The starting design is an 85-residue minibinder that lays two helices against its target, a bacterial PPC domain-containing protein. The structures and binding effects described here all come from computation, not from measurement.

Target sequence: MMNYKRIDDKIYISVDKGEFINQKLLEVSEIESLTSGWISGLGAISDVEIAYYDIDEKIYVKKIYDEDYELLSLTGNVTLLDQKPFIHTHISFSDTRFNAYGGHLFDAKVIAACELLILASPYKLNRKLNCNIGLSLWDL

Starting design: RLQRLREQLAYSQGVYKISQEKFALTTRSLGGAKQDLKDNPEEAAYWKKVIRVFESFIATAIADGEEAARMIPILKVLVAEEAAR

In silico complex, binder last:
Amino acid sequence: MMNYKRIDDKIYISVDKGEFINQKLLEVSEIESLTSGWISGLGAISDVEIAYYDIDEKIYVKKIYDEDYELLSLTGNVTLLDQKPFIHTHISFSDTRFNAYGGHLFDAKVIAACELLILASPYKLNRKLNCNIGLSLWDL
Amino acid sequence: RLQRLREQLAYSQGVYKISQEKFALTTRSLGGAKQDLKDNPEEAAYWKKVIRVFESFIATAIADGEEAARMIPILKVLVAEEAAR
């Protein structure tokens, strides 16, 4: 049994040590057939793969933080891209000296615990490529 | 030029390491889900879906690892060539 529980539109997820946050979010989203939702969470992480989007080059500038960190906030959403669940998350996290970092999350490994909540909605929120920006945006 | 190449190399090495961890992790999860299917025939539809999801992520981990493995020797050569200029 995967370590999550759904009660109505609320999905509580406990990500185990050694698991990966965005992979877990996407696994749960696919199993639960989610079409939209808001995501929040906190925990302890390492191997943090983050980026920022370079608007001029239309690419993500990526970096991996490979120490142990406190995940201070995770905010994001699940939507549909090409009829599949798509996870979009940003994080802030801190090191042992209390310096803070952050960015667009590709994934991070849980080193102790990570607790996530998805507030799901029946709304089919699709993303569509915006050629001017180079990102798939909400198609409202 | 050289700094950007070194950063690209370090990133690819990190992706390779992470992809191997995801492969091992998800392969273990798949084994567990197959056992859960066997142990819980009344929940077969659920566990078959979980299995299919895990198989998809295993495929992704393999693809990510293969791309990183292809890029690493290329980037090592480019770093060495740029450092020698």
């Amino acid at each position: 049994m995967m370590n999550y529980k759904r009660i109505d539109d609320k999905i509580y997820i406990s990500v185990d040590k050694g698991e990966f946050i965005n992979q877990k979010l996407l696994e749960v989203s696919e199993i639960e057939s989610l079409t939209s939702g808001w995501i929040s969470g906190l925990g302890a992480i390492s191997d943090v793969e983050i980026a920022y989007y370079d608007i001029d080059e239309k690419i993500y500038v990526k970096k991996i933080y490979d120490e142990d960190y406190e995940l201070l906030s995770l905010t994001g959403n699940v939507t549909l891209l090409d009829q599949k669940p798509f996870i979009h998350t940003h994080i802030s996290f801190s090191d042992t000296r209390f310096n803070a970092y952050g960015g667009h999350l590709f994934d991070a490994k849980v080193i102790a615990a990570c607790e996530l909540l998805i507030l799901a909605s029946p709304y089919k929120l699709n993303r569509k490529l915006n050629c001017n920006i180079g990102l798939s945006l909400w198609d409202l | 030029r050289l700094q950007r190449l070194r950063e690209q190399l370090a990133y690819s090495q990190g992706v390779y390491k992470i992809s191997q961890e995801k492969f091992a992790l998800t392969t273990r999860s798949l084994g567990g889900a197959k056992q859960d299917l066997k142990d819980n025939p009344e929940e077969a539809a659920y566990w078959k879906k979980v299995i299919r999801v895990f198989e998809s992520f295993i495929a992704t981990a393999i693809a990510d690892g293969e791309e990183a493995a292809r890029m690493i020797p290329i980037l090592k050569v480019l770093v060495a060539e740029e450092a020698a200029r």

The binder's first helix runs across target strands and loops. Its Y11 hydrogen-bonds to target E49, while I18, E21, K22 and L25 gather around target F20. Binder K17, E21 and K22 form salt bridges with target D47, K109 and D107, respectively. The second helix lies along a target helix, with binder Y46, K49, V50, V53, F54 and F57 covering the stretch from Q23 to I31. This design is the initial parent sequence, and a mutant takes over that role only if it improves on the current parent.

With K22->R and L25->M, both in the first helix, predicted binding is weaker. Arginine keeps the salt bridge to target D107 and adds a hydrogen bond to Q23. Methionine, however, lies against target G18 and E19 and no longer reaches F20, which binder E21 also leaves. Poorer coverage of that aromatic ring may outweigh the new bond.

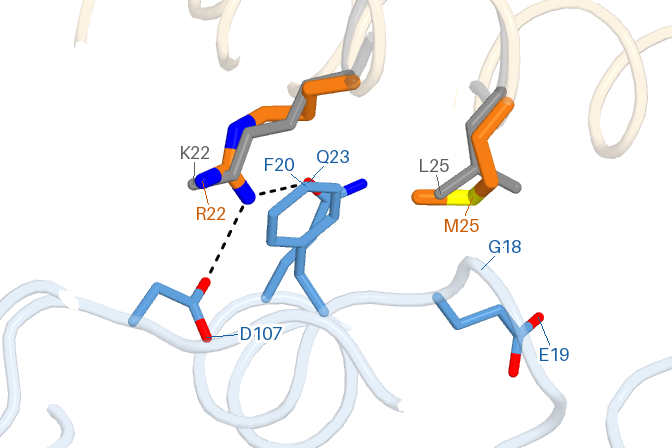
K22->R and L25->M near target G18, E19, F20, Q23 and D107, with old side chains in gray, new ones in orange and target residues in blue. Here and below, any dashes link polar atoms that lie close in one sampled model; some don't hold up in repeat predictions, and the text doesn't count them.

Pairing V15->T with V53->S is expected to reduce affinity. Position 15 only grazes the target with either side chain. In the second helix, V53 rests on target E27 and I31, and serine trades those contacts for a hydrogen bond to E30. That is plausibly a poor exchange, since an exposed hydroxyl could bond just as well with water.

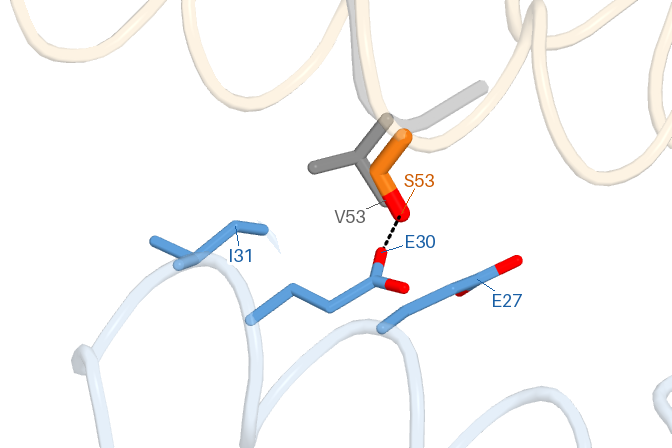
V53->S beside target E27, E30 and I31.

The combination of E21->I, L25->I and V53->A is predicted to be severely damaging. I21 still touches target F20 but cannot form the salt bridge to K109. I25 shifts from target E19 and F20 to G18, and the small A53 gives up E27 and I31, just brushing E30. With losses on both helices, no single substitution can take the blame.

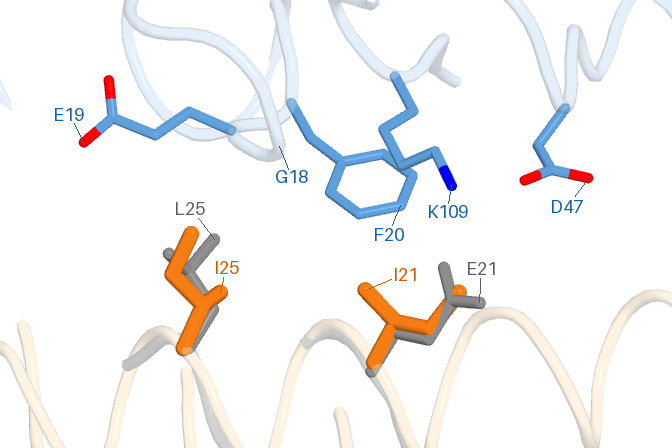
E21->I and L25->I among target G18, E19, F20, D47 and K109.

For S29->N with Y46->R, the predicted effect is positive. N29 makes only glancing contact with target E19. The clearer change is in the second helix, where tyrosine lay against target I31 and the long, flexible arginine hydrogen-bonds to Y4 instead. Polar contact may suit this edge of the site, even though binder V53 loses I31 and F54 loses M2. Both substitutions join the parent sequence.

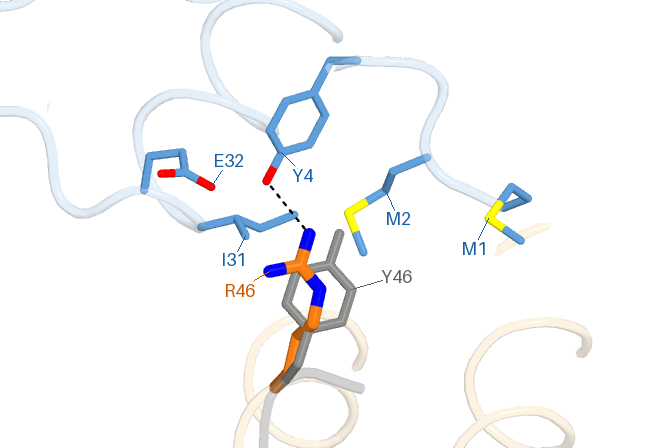
Y46->R with target M1, M2, Y4, I31 and E32.

A mutant carrying A24->D and E42->S leaves predicted binding about the same. Neither position, in the first helix and a loop respectively, has a lasting contact with the target before or after, which probably explains why the charge changes matter so little. The parent sequence stays.

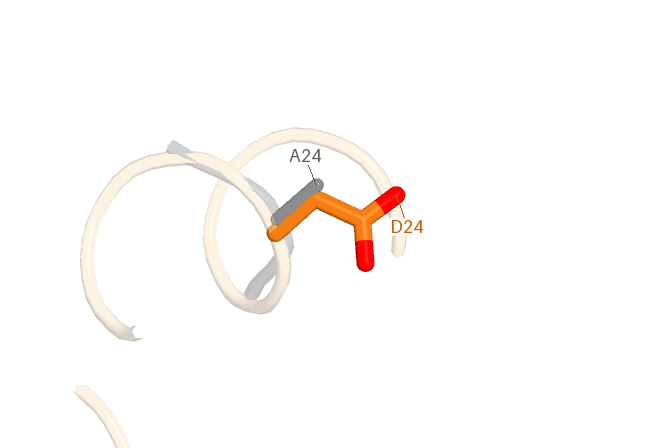
A24->D, with no target residue near enough to draw.

Predicted binding is weaker with Q8->E in the first helix and E66->R in the second. Old and new side chains alike lack steady target contacts, so the interface offers no explanation for the drop.

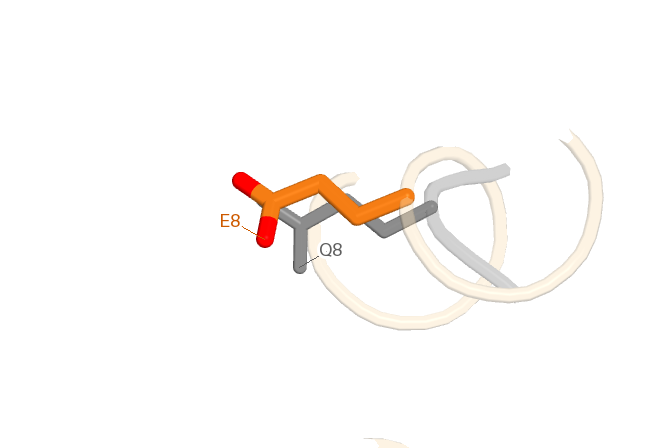
Q8->E, with no target residue within drawing range.

A10->R and W47->Y are predicted to be tolerated, with no real gain or loss. Position 10 stays clear of the target. W47 has no steady contact in the current parent, whereas tyrosine settles against target M1. Touching the end of the target chain seems to add little, and the pair is not kept.

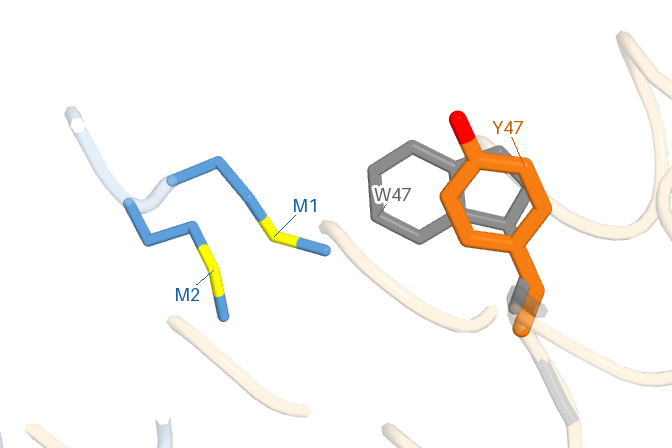
W47->Y next to target M1 and M2.

Together, E21->R, K49->E and F57->Y are expected to reduce affinity sharply. Position 21 sits between opposite charges, so arginine gains a salt bridge to target D47 but now faces the positive K109. K49 hydrogen-bonds to the backbone of target E30 and I31 and to S33; glutamate loses those bonds and puts negative charge beside E30. Y57 keeps target Q23 and L26 but drops E27. The reversal at 49 looks especially unsuitable, though it is not tested alone.

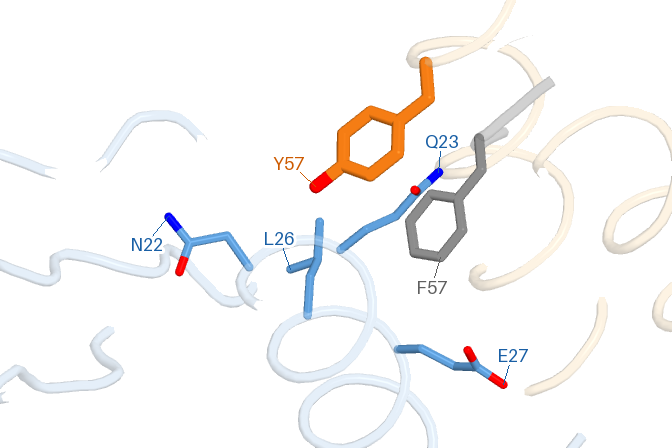
F57->Y with target N22, Q23, L26 and E27.

The substitutions R1->N, F57->L and P73->A are predicted to be advantageous. Leucine holds on to target Q23 and E27 while giving up L26, and binder K22 now nestles against target D107 as well as pairing with its charge. Positions 1 and 73 make no steady target contact, although replacing a proline could steady the second helix, since alanine restores a backbone hydrogen-bond donor. The credit cannot be divided, and all three enter the parent sequence.

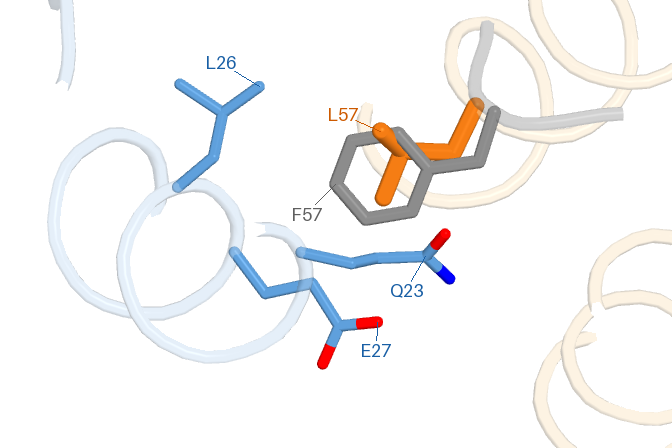
F57->L against target Q23, L26 and E27.

With S12->W, N29->P and I72->V, predicted binding is much weaker. Positions 12 and 72 remain off the interface, and position 29 merely swaps a faint touch on target E19 for one on M1. Proline may distort the first helix, which would fit the shuffling along it: binder Y11 loses target K63 and I18 loses D47, while K22 and L25 pick up new neighbors.

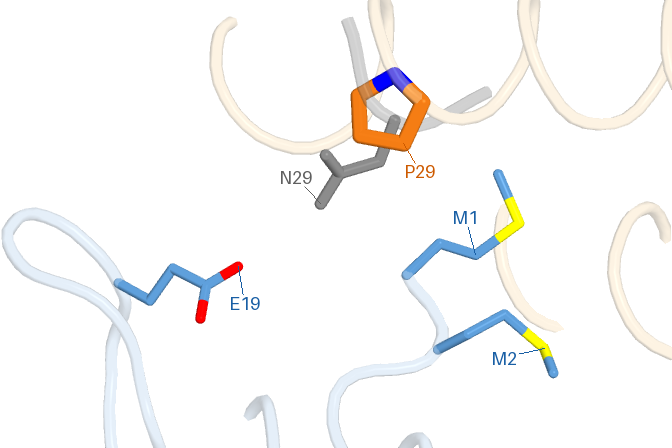
N29->P near target M1, M2 and E19.

Combining K49->R with L57->F has a negative predicted effect. Arginine preserves the charge, but of lysine's contacts it retains only the hydrogen bond to the backbone of target I31. Phenylalanine regains target L26, while binder K22 fits less closely against D107. Lysine's compact tip may suit the end of the target helix better than a broad guanidinium group, although the return to phenylalanine could also contribute.

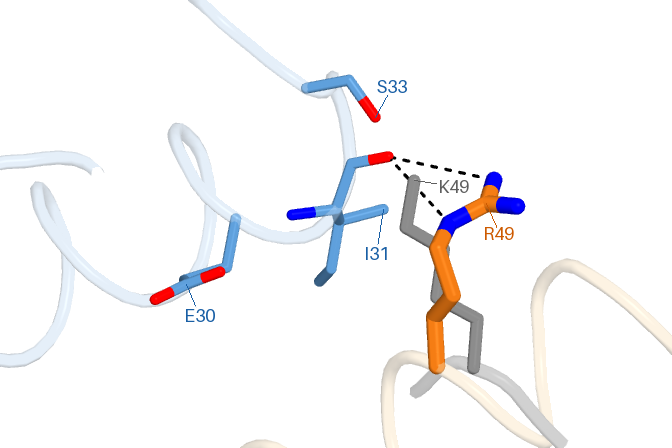
K49->R beside target E30, I31 and S33.

Introducing Y11->E, K17->H and K22->G is predicted to be highly damaging. The complex can no longer be modelled reliably, so only the old contacts offer clues. Y11 spreads over target K62, K63 and I64 and hydrogen-bonds to E49, which a glutamate would likely repel. Histidine is a poor stand-in for K17's charge at target D47, and glycine has no side chain to offer F20 or D107.

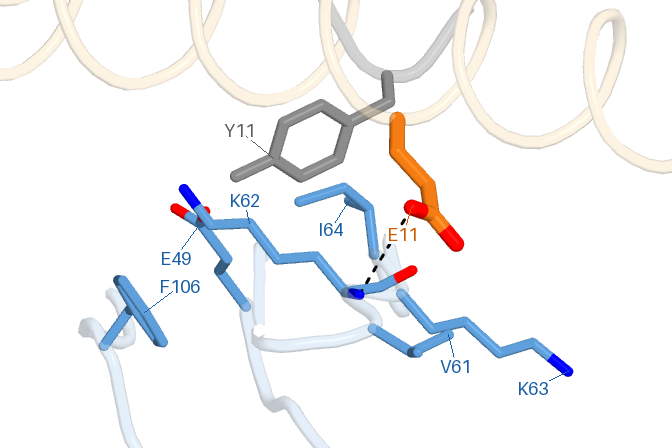
Y11->E with target E49, V61, K62, K63, I64 and F106.

K22->F with L57->Y is expected to reduce affinity greatly, and leaves the binder's placement uncertain. In the parent, K22 lays its hydrocarbon stem on target F20 and its charge on D107, and phenylalanine could do only the first job. Tyrosine may also be a poor fit where L57 meets target Q23 and E27, but the new contacts are unknown.

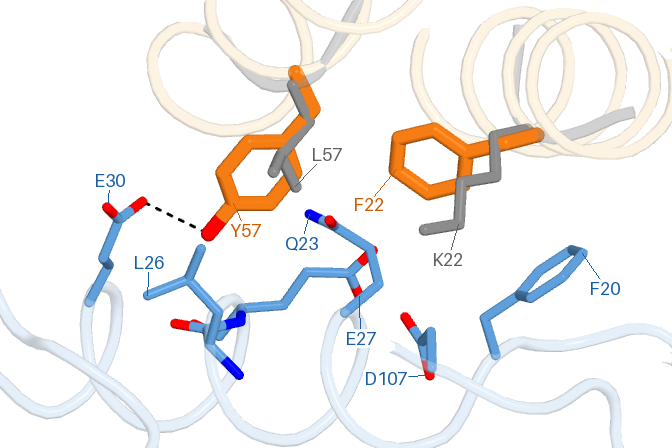
K22->F and L57->Y with target F20, Q23, L26, E27, E30 and D107.

The predicted effect of K22->R with L25->K is strongly negative. Arginine again touches target F20 and hydrogen-bonds to Q23, but this time loses the D107 salt bridge. K25 keeps target E19 and, like methionine and isoleucine before it, misses F20. Gains elsewhere, including a hydrogen bond from binder N29 to target E19, apparently do not compensate.

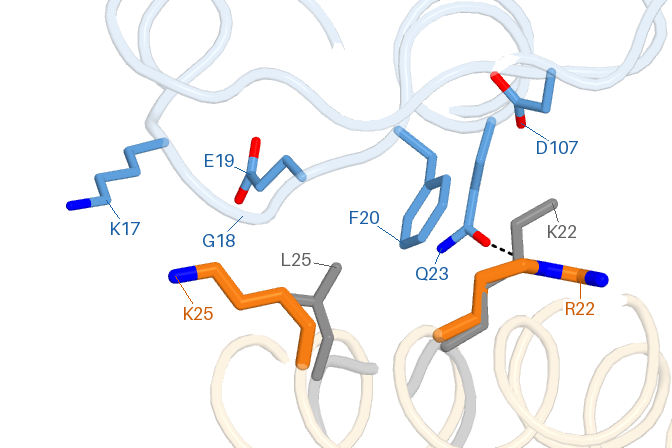
K22->R and L25->K among target K17, G18, E19, F20, Q23 and D107.

Predicted binding hardly moves with N29->K, G31->A and R46->H, so the parent sequence stands. K29 forms salt bridges with target E19 and E27, albeit close to the positive K24, and A31 makes no steady contact. R46, which in this parent both hydrogen-bonds to target Y4 and forms a salt bridge with E32, gives way to a histidine that just skims I31. The gain at one position may cancel the loss at the other.

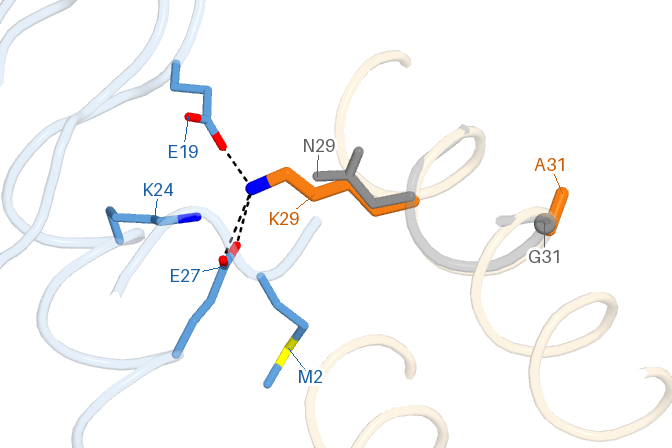
N29->K and G31->A near target M2, E19, K24 and E27.

K17->P and F54->N together are predicted to be damaging. Proline removes the salt bridge to target D47 and may bend the first helix, where binder T26 loses its hydrogen bond to target Q23. The small, polar asparagine scarcely reaches target E27, on which F54 rested. New contacts appear, including a salt bridge from binder R4 to target E57, but seem insufficient to offset these losses.

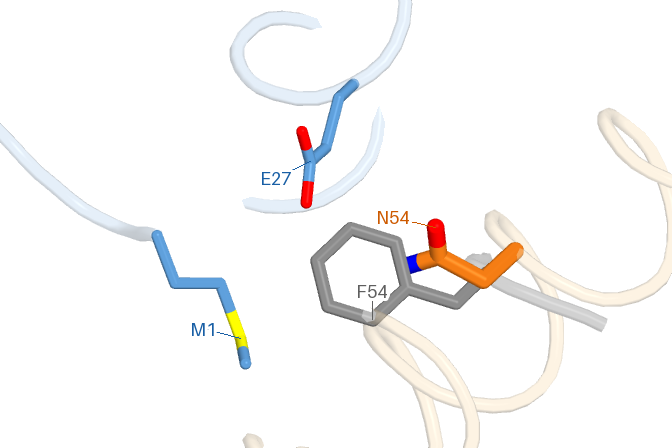
F54->N with target M1 and E27.

The best design overall therefore carries R1->N, S29->N, Y46->R, F57->L and P73->A. Its interface is modelled with confidence, and its predicted binding is stronger than that of the starting design.

Final design: NLQRLREQLAYSQGVYKISQEKFALTTRNLGGAKQDLKDNPEEAARWKKVIRVFESLIATAIADGEEAARMIAILKVLVAEEAAR

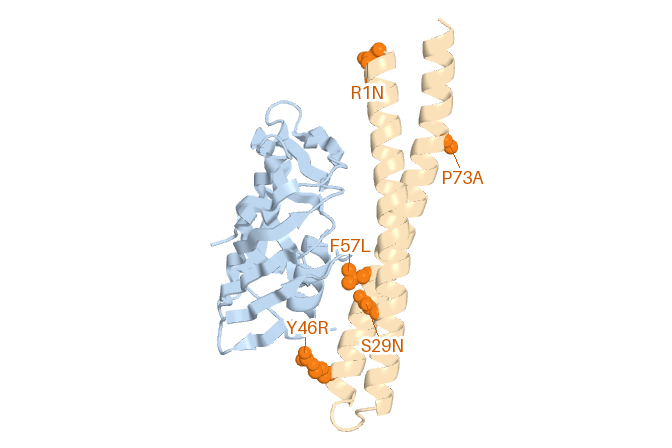
The final complex, with the target in pale blue, the binder in pale orange and side chains that differ from the start as orange spheres.

For this target, the predictions favor a first helix that covers F20 while pairing with the charges around it. That means binder I18 and L25 on the ring, lysines at 17 and 22 for target D47 and D107, and glutamate at 21 for target K109, with Y11 lying across the nearby strands. On the second helix, they favor arginine at 46 for target Y4 and E32, lysine at 49 for the end of the target helix, and nonpolar V50, V53, F54 and L57 along its face.

Because the substitutions came in groups, these preferences are inferences. They point away from prolines in the first helix, replacements for L25 that leave target F20, smaller or polar side chains at 53 and 54, tyrosine at 57 and negative charge at 49. An extra hydrogen bond or salt bridge is not expected to help reliably when it comes at the cost of these contacts.